# Recognition of a BsuPI domain protein by a helical minibinder

The target was the intracellular proteinase inhibitor BsuPI domain-containing protein from Bacillaceae.

Target sequence: MRIVLSVILFLFSFSFRGEASFGEQFQFSVSPVVGNEKVEFELLIINNEVSPMHFEFPSSQYYEITVTDETGQEVYRYSKGRFFLQALQTIRIDPHQTFRKVENWDYKLNGKRVPAGQYTVTATLLPRKLNDKPLSNQQTIVSKKKFTLP

Starting minibinder sequence: SEREIAIAIVLIFIALAIEYIRKNKERLANNRKQLKKDEEELKEAEKDPGKKKEARSLKNEIEVIKEFIDYLKKRIAETKSPLAASIALLKLLL

Modelled complex:
Amino acid sequence: MRIVLSVILFLFSFSFRGEASFGEQFQFSVSPVVGNEKVEFELLIINNEVSPMHFEFPSSQYYEITVTDETGQEVYRYSKGRFFLQALQTIRIDPHQTFRKVENWDYKLNGKRVPAGQYTVTATLLPRKLNDKPLSNQQTIVSKKKFTLP
Amino acid sequence: SEREIAIAIVLIFIALAIEYIRKNKERLANNRKQLKKDEEELKEAEKDPGKKKEARSLKNEIEVIKEFIDYLKKRIAETKSPLAASIALLKLLL
């Protein structure tokens, strides 16, 4: 086997990918704040770079939020029944700044409060570009948290 | 030569690993600074019953920053082993 091929295979065996991942450049997080009548989902994007970040979105739907019960059944979806502006949206996050949004769920599915228990919120950020670089379909920006519904 | 090409590839990998560690150490320092600032702000907000909502938001942000600091420390540590192995490989090729 050629020396060059052997070196390439050896280096490829490491899980180091450098700056190909966005996980070091910013943090995306959902934090459920549980109340008796509703939960508030606080969504944060924290810019960890020393330069501004520009996220481009294909619509005014910046994220999706779903809640699943312990069986994996979806009981809430943020986009359900909402209209989104179908125009490019750009947000700018300066160094040391945090982009914040709060979304609410009143614990109801089809008009009826779901049972008390353990639930999982999954938030997915939906940009098409970061700093003018396209994001591939395989680069999913997700945050998951468990919470107890009273 | 094939050996010279292999040396060049290993040197590029070493350079990328060093720069990745350097950038993540800078991010780590910046996030530790922000954490200290947020913790000081939380301490002040907790003294004021009228700032209960602000205190809760600060607690959420502090948790996120702490998790990210742990993530950065892990990424730096995970890169040190490939870097050391690549340096050893370079010595064998030379």
């Amino acid at each position: 086997m050629r020396i060059v091929l052997s070196v390439i295979l050896f280096l490829f065996s490491f899980s180091f990918r450098g700056e190909a991942s966005f996980g070091e450049q910013f943090q995306f997080s959902v934090s459920p704040v549980v109340g008796n009548e509703k939960v508030e989902f606080e969504l944060l994007i924290i810019n960890n770079e020393v330069s501004p970040m520009h996220f481009e979105f294909p619509s005014s739907q910046y994220y999706e939020i779903t809640v699943t019960d312990e069986t994996g059944q979806e009981v809430y979806r943020y986009s359900k029944g909402r209209f989104f502006l179908q125009a490019l949206q750009t947000i700018r996050i300066d160094p040391h700044q945090t982009f914040r949004k709060v979304e609410n769920w009143d614990y109801k599915l089809n008009g009826k409060r779901v049972p008390a228990g353990q639930y999982t919120v999954t938030a997915t950020l939906l940009p098409r570009k970061l700093n003018d670089k396209p994001l591939s379909n395989q680069q999913t920006i997700v945050s998951k948290k468990k919470f107890t519904l009273p | 030569s094939e050996r010279e090409i292999a040396i060049a590839i290993v040197l590029i990998f070493i350079a990328l690993a060093i720069e990745y560690i350097r950038k993540n150490k800078e991010r780590l320092a910046n996030n530790r600074k922000q954490l200290k600032k947020d913790e000081e702000e939380l301490k002040e907000a907790e003294k004021d019953p009228g700032k209960k909502k602000e205190a809760r938001s600060l607690k959420n942000e502090i948790e996120v920053i702490k998790e990210f600091i742990d993530y950065l420390k892990k990424r730096i540590a995970e890169t040190k082993s490939p870097l050391a192995a690549s340096i050893a490989l370079l010595k064998l090729l030379l």

All structures and effects on binding came from a structure prediction model, so they are presumably sensible estimates, but none was measured.

## Binder Arg27 and the target's glutamates

The first mutant combined Phe13→Ile and Arg27→Val in the binder's first helix, and predicted affinity fell sharply. Phe13 had rested against target Leu11, Phe14 and Phe16, while Arg27 had formed a salt bridge with target Glu49 and a hydrogen bond to the backbone of target Glu24. The mutant could not be placed reliably, and the loss could not be assigned to either substitution.

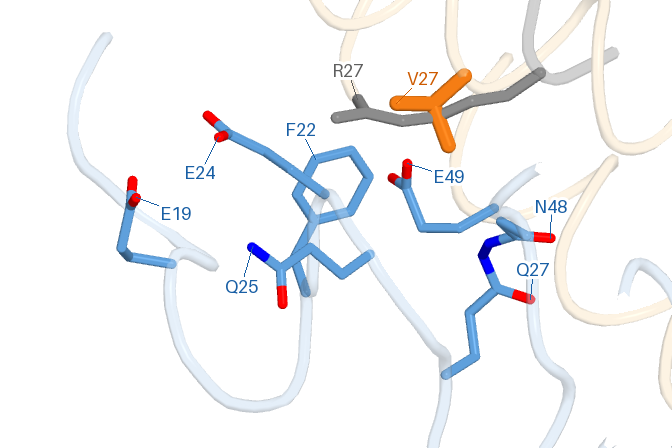
Arg27→Val near target Glu24 and Glu49, with the old side chain gray, the new one orange and target residues blue. Throughout, dashed lines are the polar contacts of just the one model drawn; the description keeps to bonds found in a majority of the models.

Arg27→Asn, made alone in the starting design, was expected to reduce affinity. No dependable binding geometry emerged, but asparagine is short and neutral, which suggested that the position needed arginine's reach or charge as well as an ability to form hydrogen bonds.

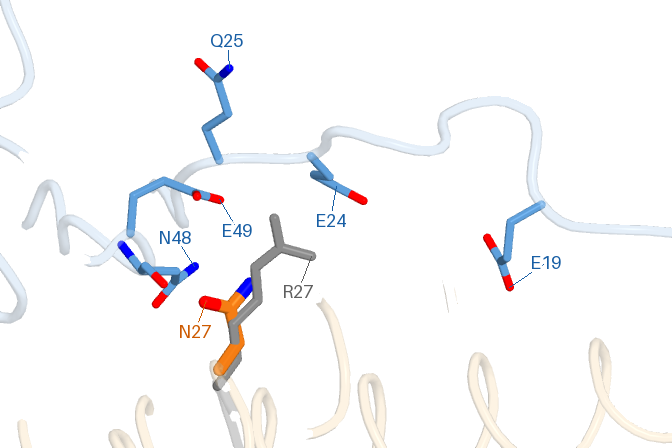
Arg27→Asn beside target Glu24, Asn48 and Glu49.

With Arg27→Gln and Asn60→Tyr, predicted affinity was much lower than at the start. Asn60, in the second helix, had touched target Ser31 and hydrogen-bonded to target Glu42. Glutamine removed the charge at position 27, and tyrosine may have been too bulky for the target's strands, although the mutant's placement was uncertain.

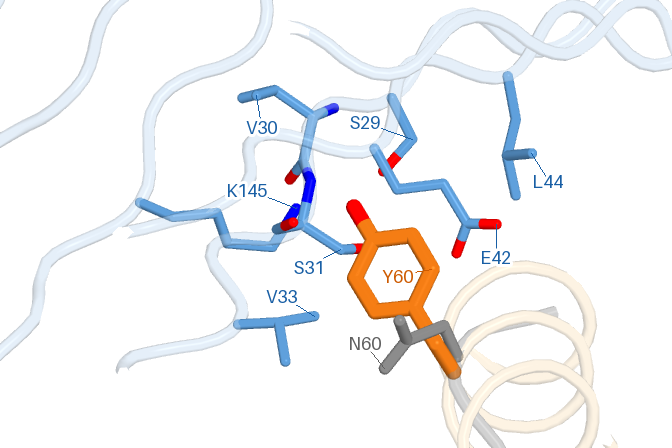
Asn60→Tyr, laid onto the earlier design's pose, near target Ser31, Val33 and Glu42.

## The ends of the binder chain

Leu93→Val, near the binder's C terminus, left predicted affinity about the same. Leucine had only grazed target Ile3 and Val7, and valine still brushed Val7, so there was apparently little contact to lose.

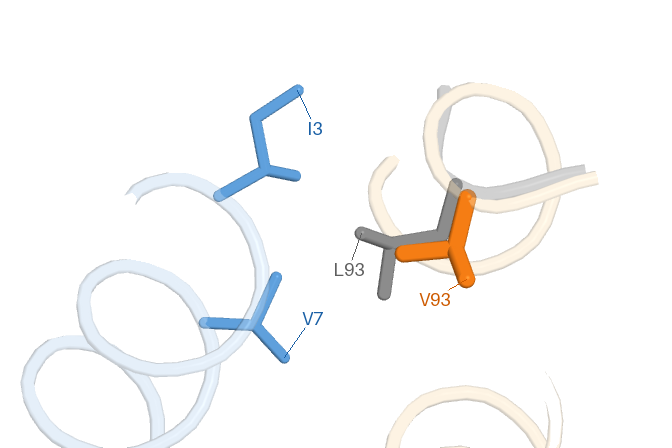
Leu93→Val beside target Ile3 and Val7.

At the opposite end, Glu2→Asp also made no appreciable difference to predicted affinity. Glutamate had lain against target Arg2, Ile3 and Val4, accepting backbone hydrogen bonds from the latter two. Aspartate bonded to the backbone of target Met1 and still touched Val4, evidently an adequate alternative. Neither terminal substitution was retained.

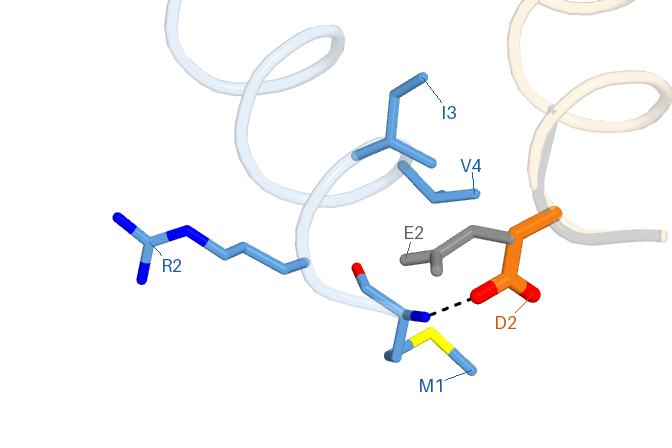
Glu2→Asp with target Met1, Arg2, Ile3 and Val4.

## Around target Glu24 and Glu42

The mutant carrying Tyr20→Arg and Phe68→Trp was inferior to the starting design by the score. Tyr20 had contacted target Phe16 and Gly18 and hydrogen-bonded to Glu24, while Phe68, from the other helix, had covered target Glu24, Gln27 and Asn48. Losing one ring or enlarging the other may have spoiled this fit, but no trustworthy structure showed how.

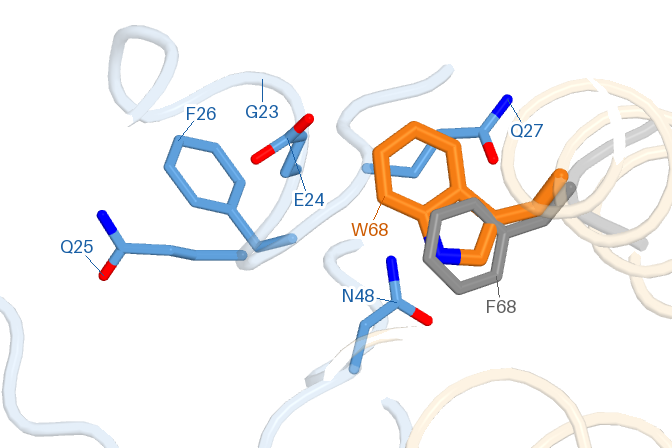
Phe68→Trp near target Glu24, Gln27 and Asn48.

Pairing Arg27→Tyr with Ser57→Lys decreased predicted affinity, so the starting design remained the best design so far. Ser57 had hydrogen-bonded to target Glu42, and the mutant's own contacts were unresolved. Tyrosine could not reproduce the salt bridge to target Glu49, a plausible liability shared with valine, asparagine and glutamine.

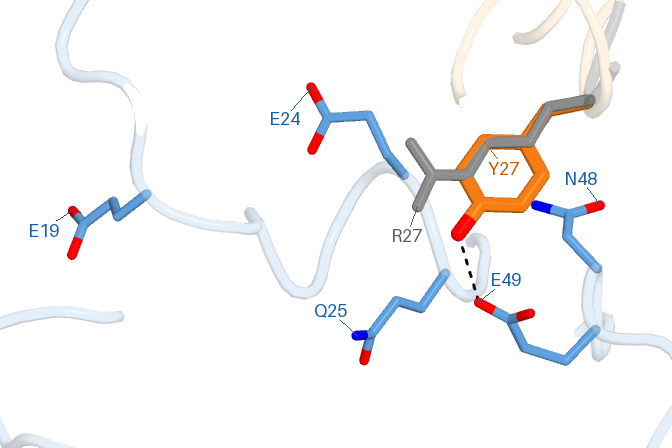
Arg27→Tyr near target Glu19, Glu24 and Glu49.

## The target loop from Phe14 to Phe16

With Ala17→Ile and Pro82→Glu, predicted affinity rose. Isoleucine kept alanine's contact with target Phe16 while offering more nonpolar surface. Proline had simply leaned on target Phe14; glutamate preserved that contact and added hydrogen bonds to target Ser15 and to the backbone of Ser15 and Phe16. A carboxylate is well suited to holding a loop by its exposed amide groups.

Elsewhere, binder Arg75 gained a hydrogen bond to the backbone of target Ser15, binder Tyr20 reached target Ala20, and binder Lys53 formed a salt bridge with target Glu40. The substitutions were not tested singly, and both were carried forward in the best design so far.

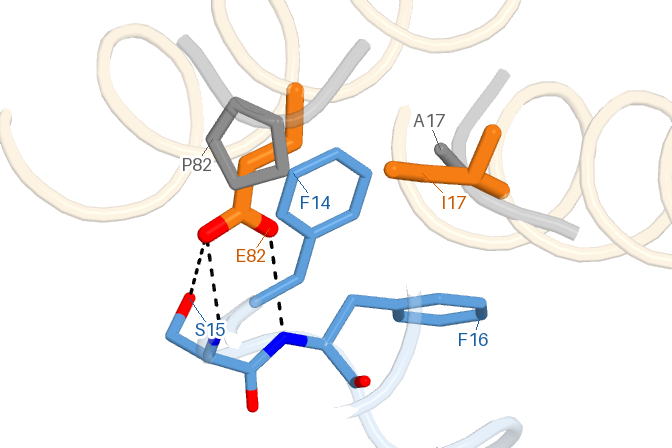
Pro82→Glu and Ala17→Ile around target Phe14, Ser15 and Phe16.

Adding Ala6→Tyr and Arg75→Ile to that design was expected to reduce affinity greatly. Arg75 had hydrogen-bonded to target Ser15 and paired with the charge of Glu24, whereas isoleucine scarcely reached Glu24. Tyrosine replaced a marginally contacting alanine and met target Met1 and Ile8, but binder Glu2 lost its hold on target Ile3, as did binder Ile5 on target Val4. Either disturbance could have contributed.

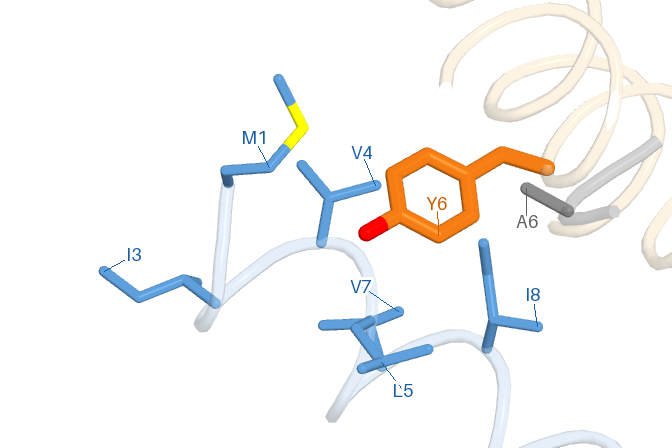
Ala6→Tyr among target Met1, Val4, Val7 and Ile8.

When Ile17→Gly accompanied Arg75→Ile, predicted affinity again fell. Glycine nearly abandoned target Phe16, binder Leu16 lost that ring too, and Ile75 made no lasting contact. New interactions, including a salt bridge from binder Arg27 to target Glu19, apparently did not compensate. Glycine may also have loosened the first helix.

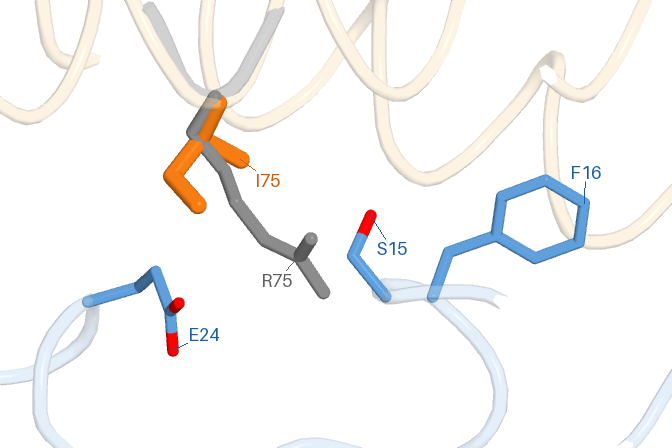
Arg75→Ile near target Ser15, Phe16 and Glu24.

The combination of Ser57→Lys and Ala85→Leu was level with the best design so far by the score and was not kept. Serine's hydrogen bonds to target Glu42 and Arg100 gave way to a glancing contact between lysine and Glu42, while leucine, like alanine, met target Phe14. The serine's bonds thus seemed dispensable, unless leucine offset their loss.

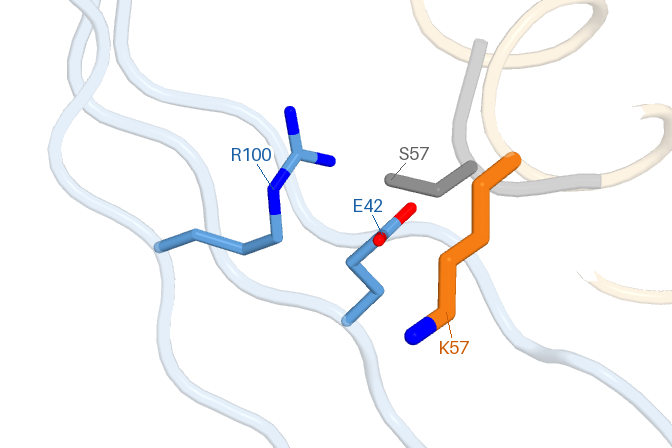
Ser57→Lys beside target Glu42 and Arg100.

Ile17→Ala together with Glu78→Gln lowered predicted affinity. Alanine still touched target Phe16, and glutamine preserved the hydrogen bond to target Ser15, so the local contacts explained little. Farther away, binder Asn30 lost its hydrogen bond to target His96, and binder Lys53 its salt bridge to target Glu40.

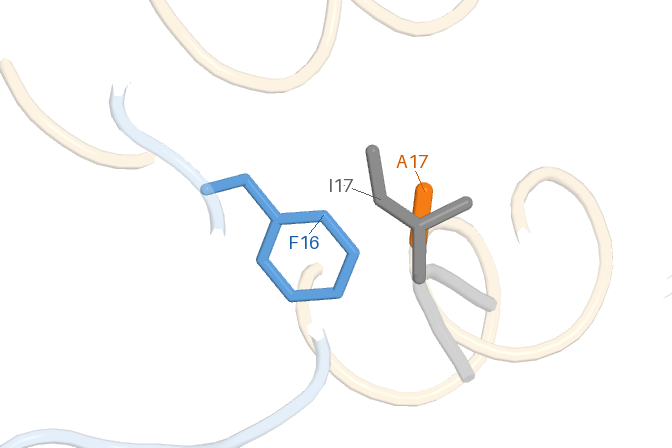
Ile17→Ala against target Phe16.

Ile17→Ala was next combined with Phe68→Tyr, and predicted affinity decreased. Tyrosine kept the ring's contacts and added hydrogen bonds to target Asn48 and the backbone of Glu24, yet binder Arg75 and Glu78 each lost a hydrogen bond to target Ser15. Every mutant that shrank Ile17 had been inferior by the score, suggesting that bulk there helped seat the loop, although each carried a second substitution.

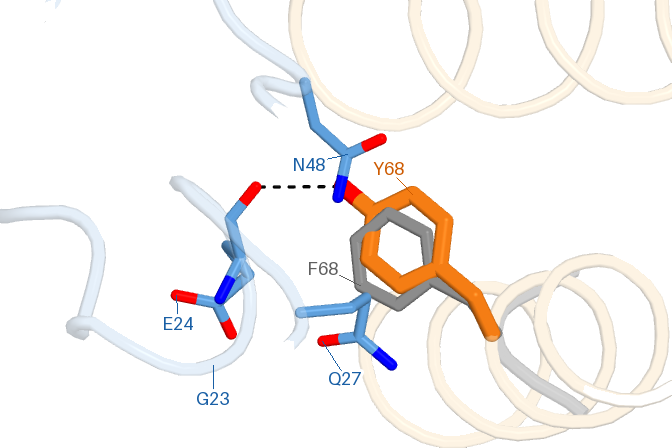
Phe68→Tyr with target Glu24, Gln27 and Asn48.

## The edge near target His96 and Val50

Gln34→Leu, in the first helix, increased predicted affinity and became part of the best design so far. Glutamine had only skimmed target His96, and leucine lay just as lightly against target Ile46 and His96, so direct contact hardly explained the gain. A small resettling of the interface may have mattered: binder Glu61 gained a hydrogen bond to target Thr98 and binder Arg27 met target Asn48, while binder Val64 left target Ile46.

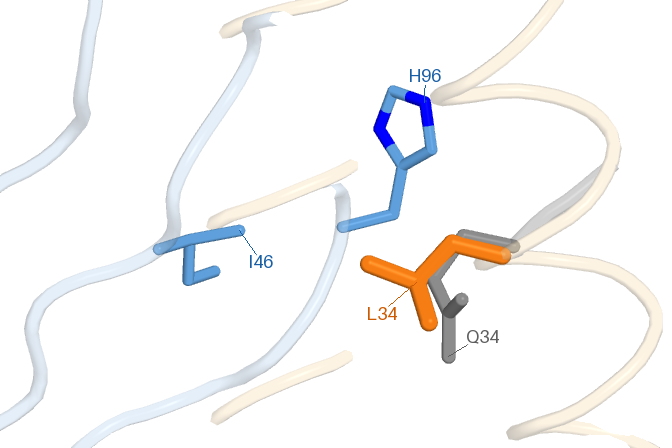
Gln34→Leu near target Ile46 and His96.

After Glu26→Met, predicted affinity was essentially unchanged, and glutamate stayed. Both side chains rested on target Val50, suggesting that this contact used their carbon chains and depended little on charge.

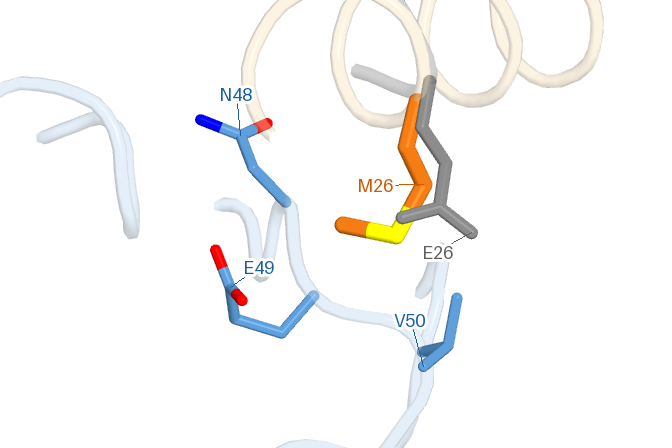
Glu26→Met beside target Asn48, Glu49 and Val50.

Lys33→Val with Leu72→Ala was expected to enhance affinity, and both entered the best design so far. Lysine had made no persistent contact, whereas valine settled against target His96, whose ring can accommodate a compact nonpolar neighbour. Neither residue at position 72 steadily engaged the target, though an effect through the binder's own packing remained possible. Binder Arg56 also gained a salt bridge to target Glu40, and binder Glu2 bonded to the backbone of target Met1 while losing its packing against Arg2.

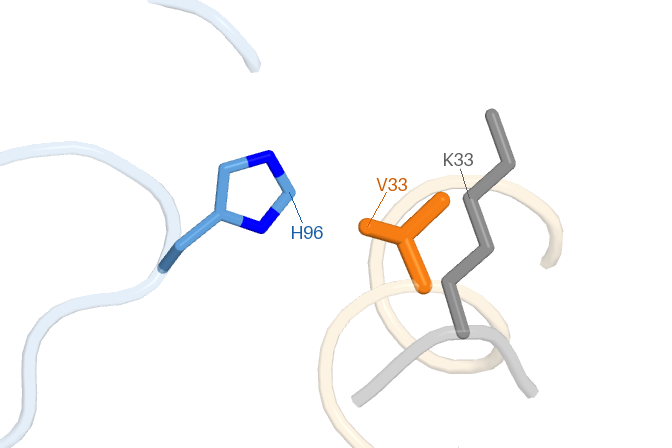
Lys33→Val next to target His96.

Lys37→Arg and Phe68→Tyr together left predicted affinity about where it was, and neither was adopted. Arginine hydrogen-bonded to the backbone of target His96, a residue that lysine had hardly reached. Tyrosine stayed on target Gln27 and Asn48, but neither it nor binder Arg27 lay against target Glu24 any longer. The gain and losses may have cancelled.

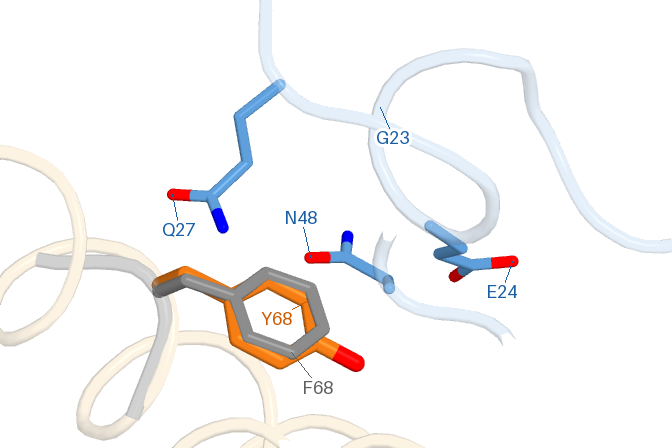
Phe68→Tyr near target Gly23, Glu24, Gln27 and Asn48.

## The patch around target Leu11

With Phe13→Arg and Asn24→Asp, predicted affinity fell steeply. Arginine touched target Leu11 and bonded to its backbone, but gave up phenylalanine's contacts with target Phe14 and Phe16. Binder Ile9 and Leu16 also came away from target Ile8 and Phe16, respectively. Aspartate, replacing a neutral residue at the interface's fringe, put a negative charge close to target Glu24. Both charge in a nonpolar patch and repulsion between acids were plausible causes.

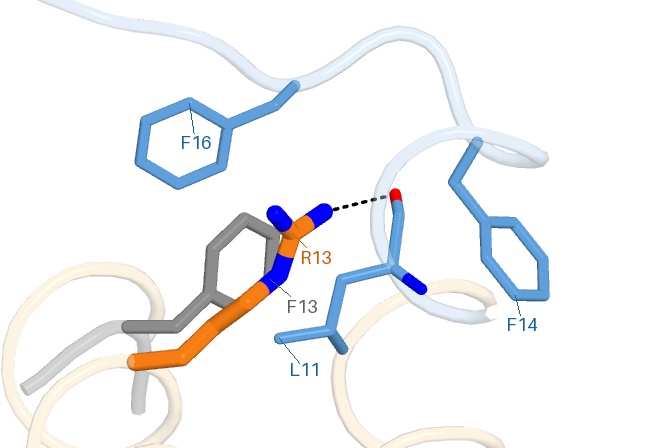
Phe13→Arg among target Leu11, Phe14 and Phe16.

## The interface as a whole

The best design overall carried Ala17→Ile, Lys33→Val, Gln34→Leu, Leu72→Ala and Pro82→Glu. Its predicted affinity was far higher than that of the starting design, and its interface was modelled with confidence.

Final sequence: SEREIAIAIVLIFIALIIEYIRKNKERLANNRVLLKKDEEELKEAEKDPGKKKEARSLKNEIEVIKEFIDYAKKRIAETKSELAASIALLKLLL

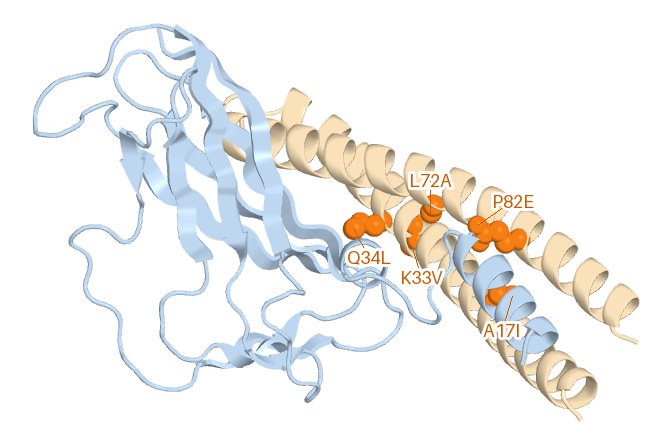
The final complex, with the target pale blue, the binder pale orange and side chains that differ from the start as orange spheres.

The predictions favored a nonpolar binder surface against the target's N-terminal helix and the following loop. Binder Ile5, Ile9 and Leu89 lined the helix, while aromatic Phe13 and Tyr20 and aliphatic Leu16 and Ile17 gathered around target Phe16. Polar groups held the same loop, with binder Glu82 bonding to its backbone and Arg75 linking target Ser15 and Glu24.

Across the rest of the site, the favored design kept a long, positive side chain at binder position 27 for target Glu49, a small amide at 60 for target Glu42, an acid at 61 for target Arg100 and a six-membered aromatic ring at 68. Nonpolar residues at binder positions 33 and 34 suited the edge near target His96. Among these preferences, only Arg27 and Leu34 were isolated by single substitutions; the others rested on paired substitutions or modelled contacts.

The predictions argued against replacing binder Phe13, Arg27 or Arg75, shrinking Ile17 and, more tentatively, placing an acid beside target Glu24. Extra hydrogen bonds did not by themselves ensure higher predicted affinity, particularly when established contacts were lost in exchange.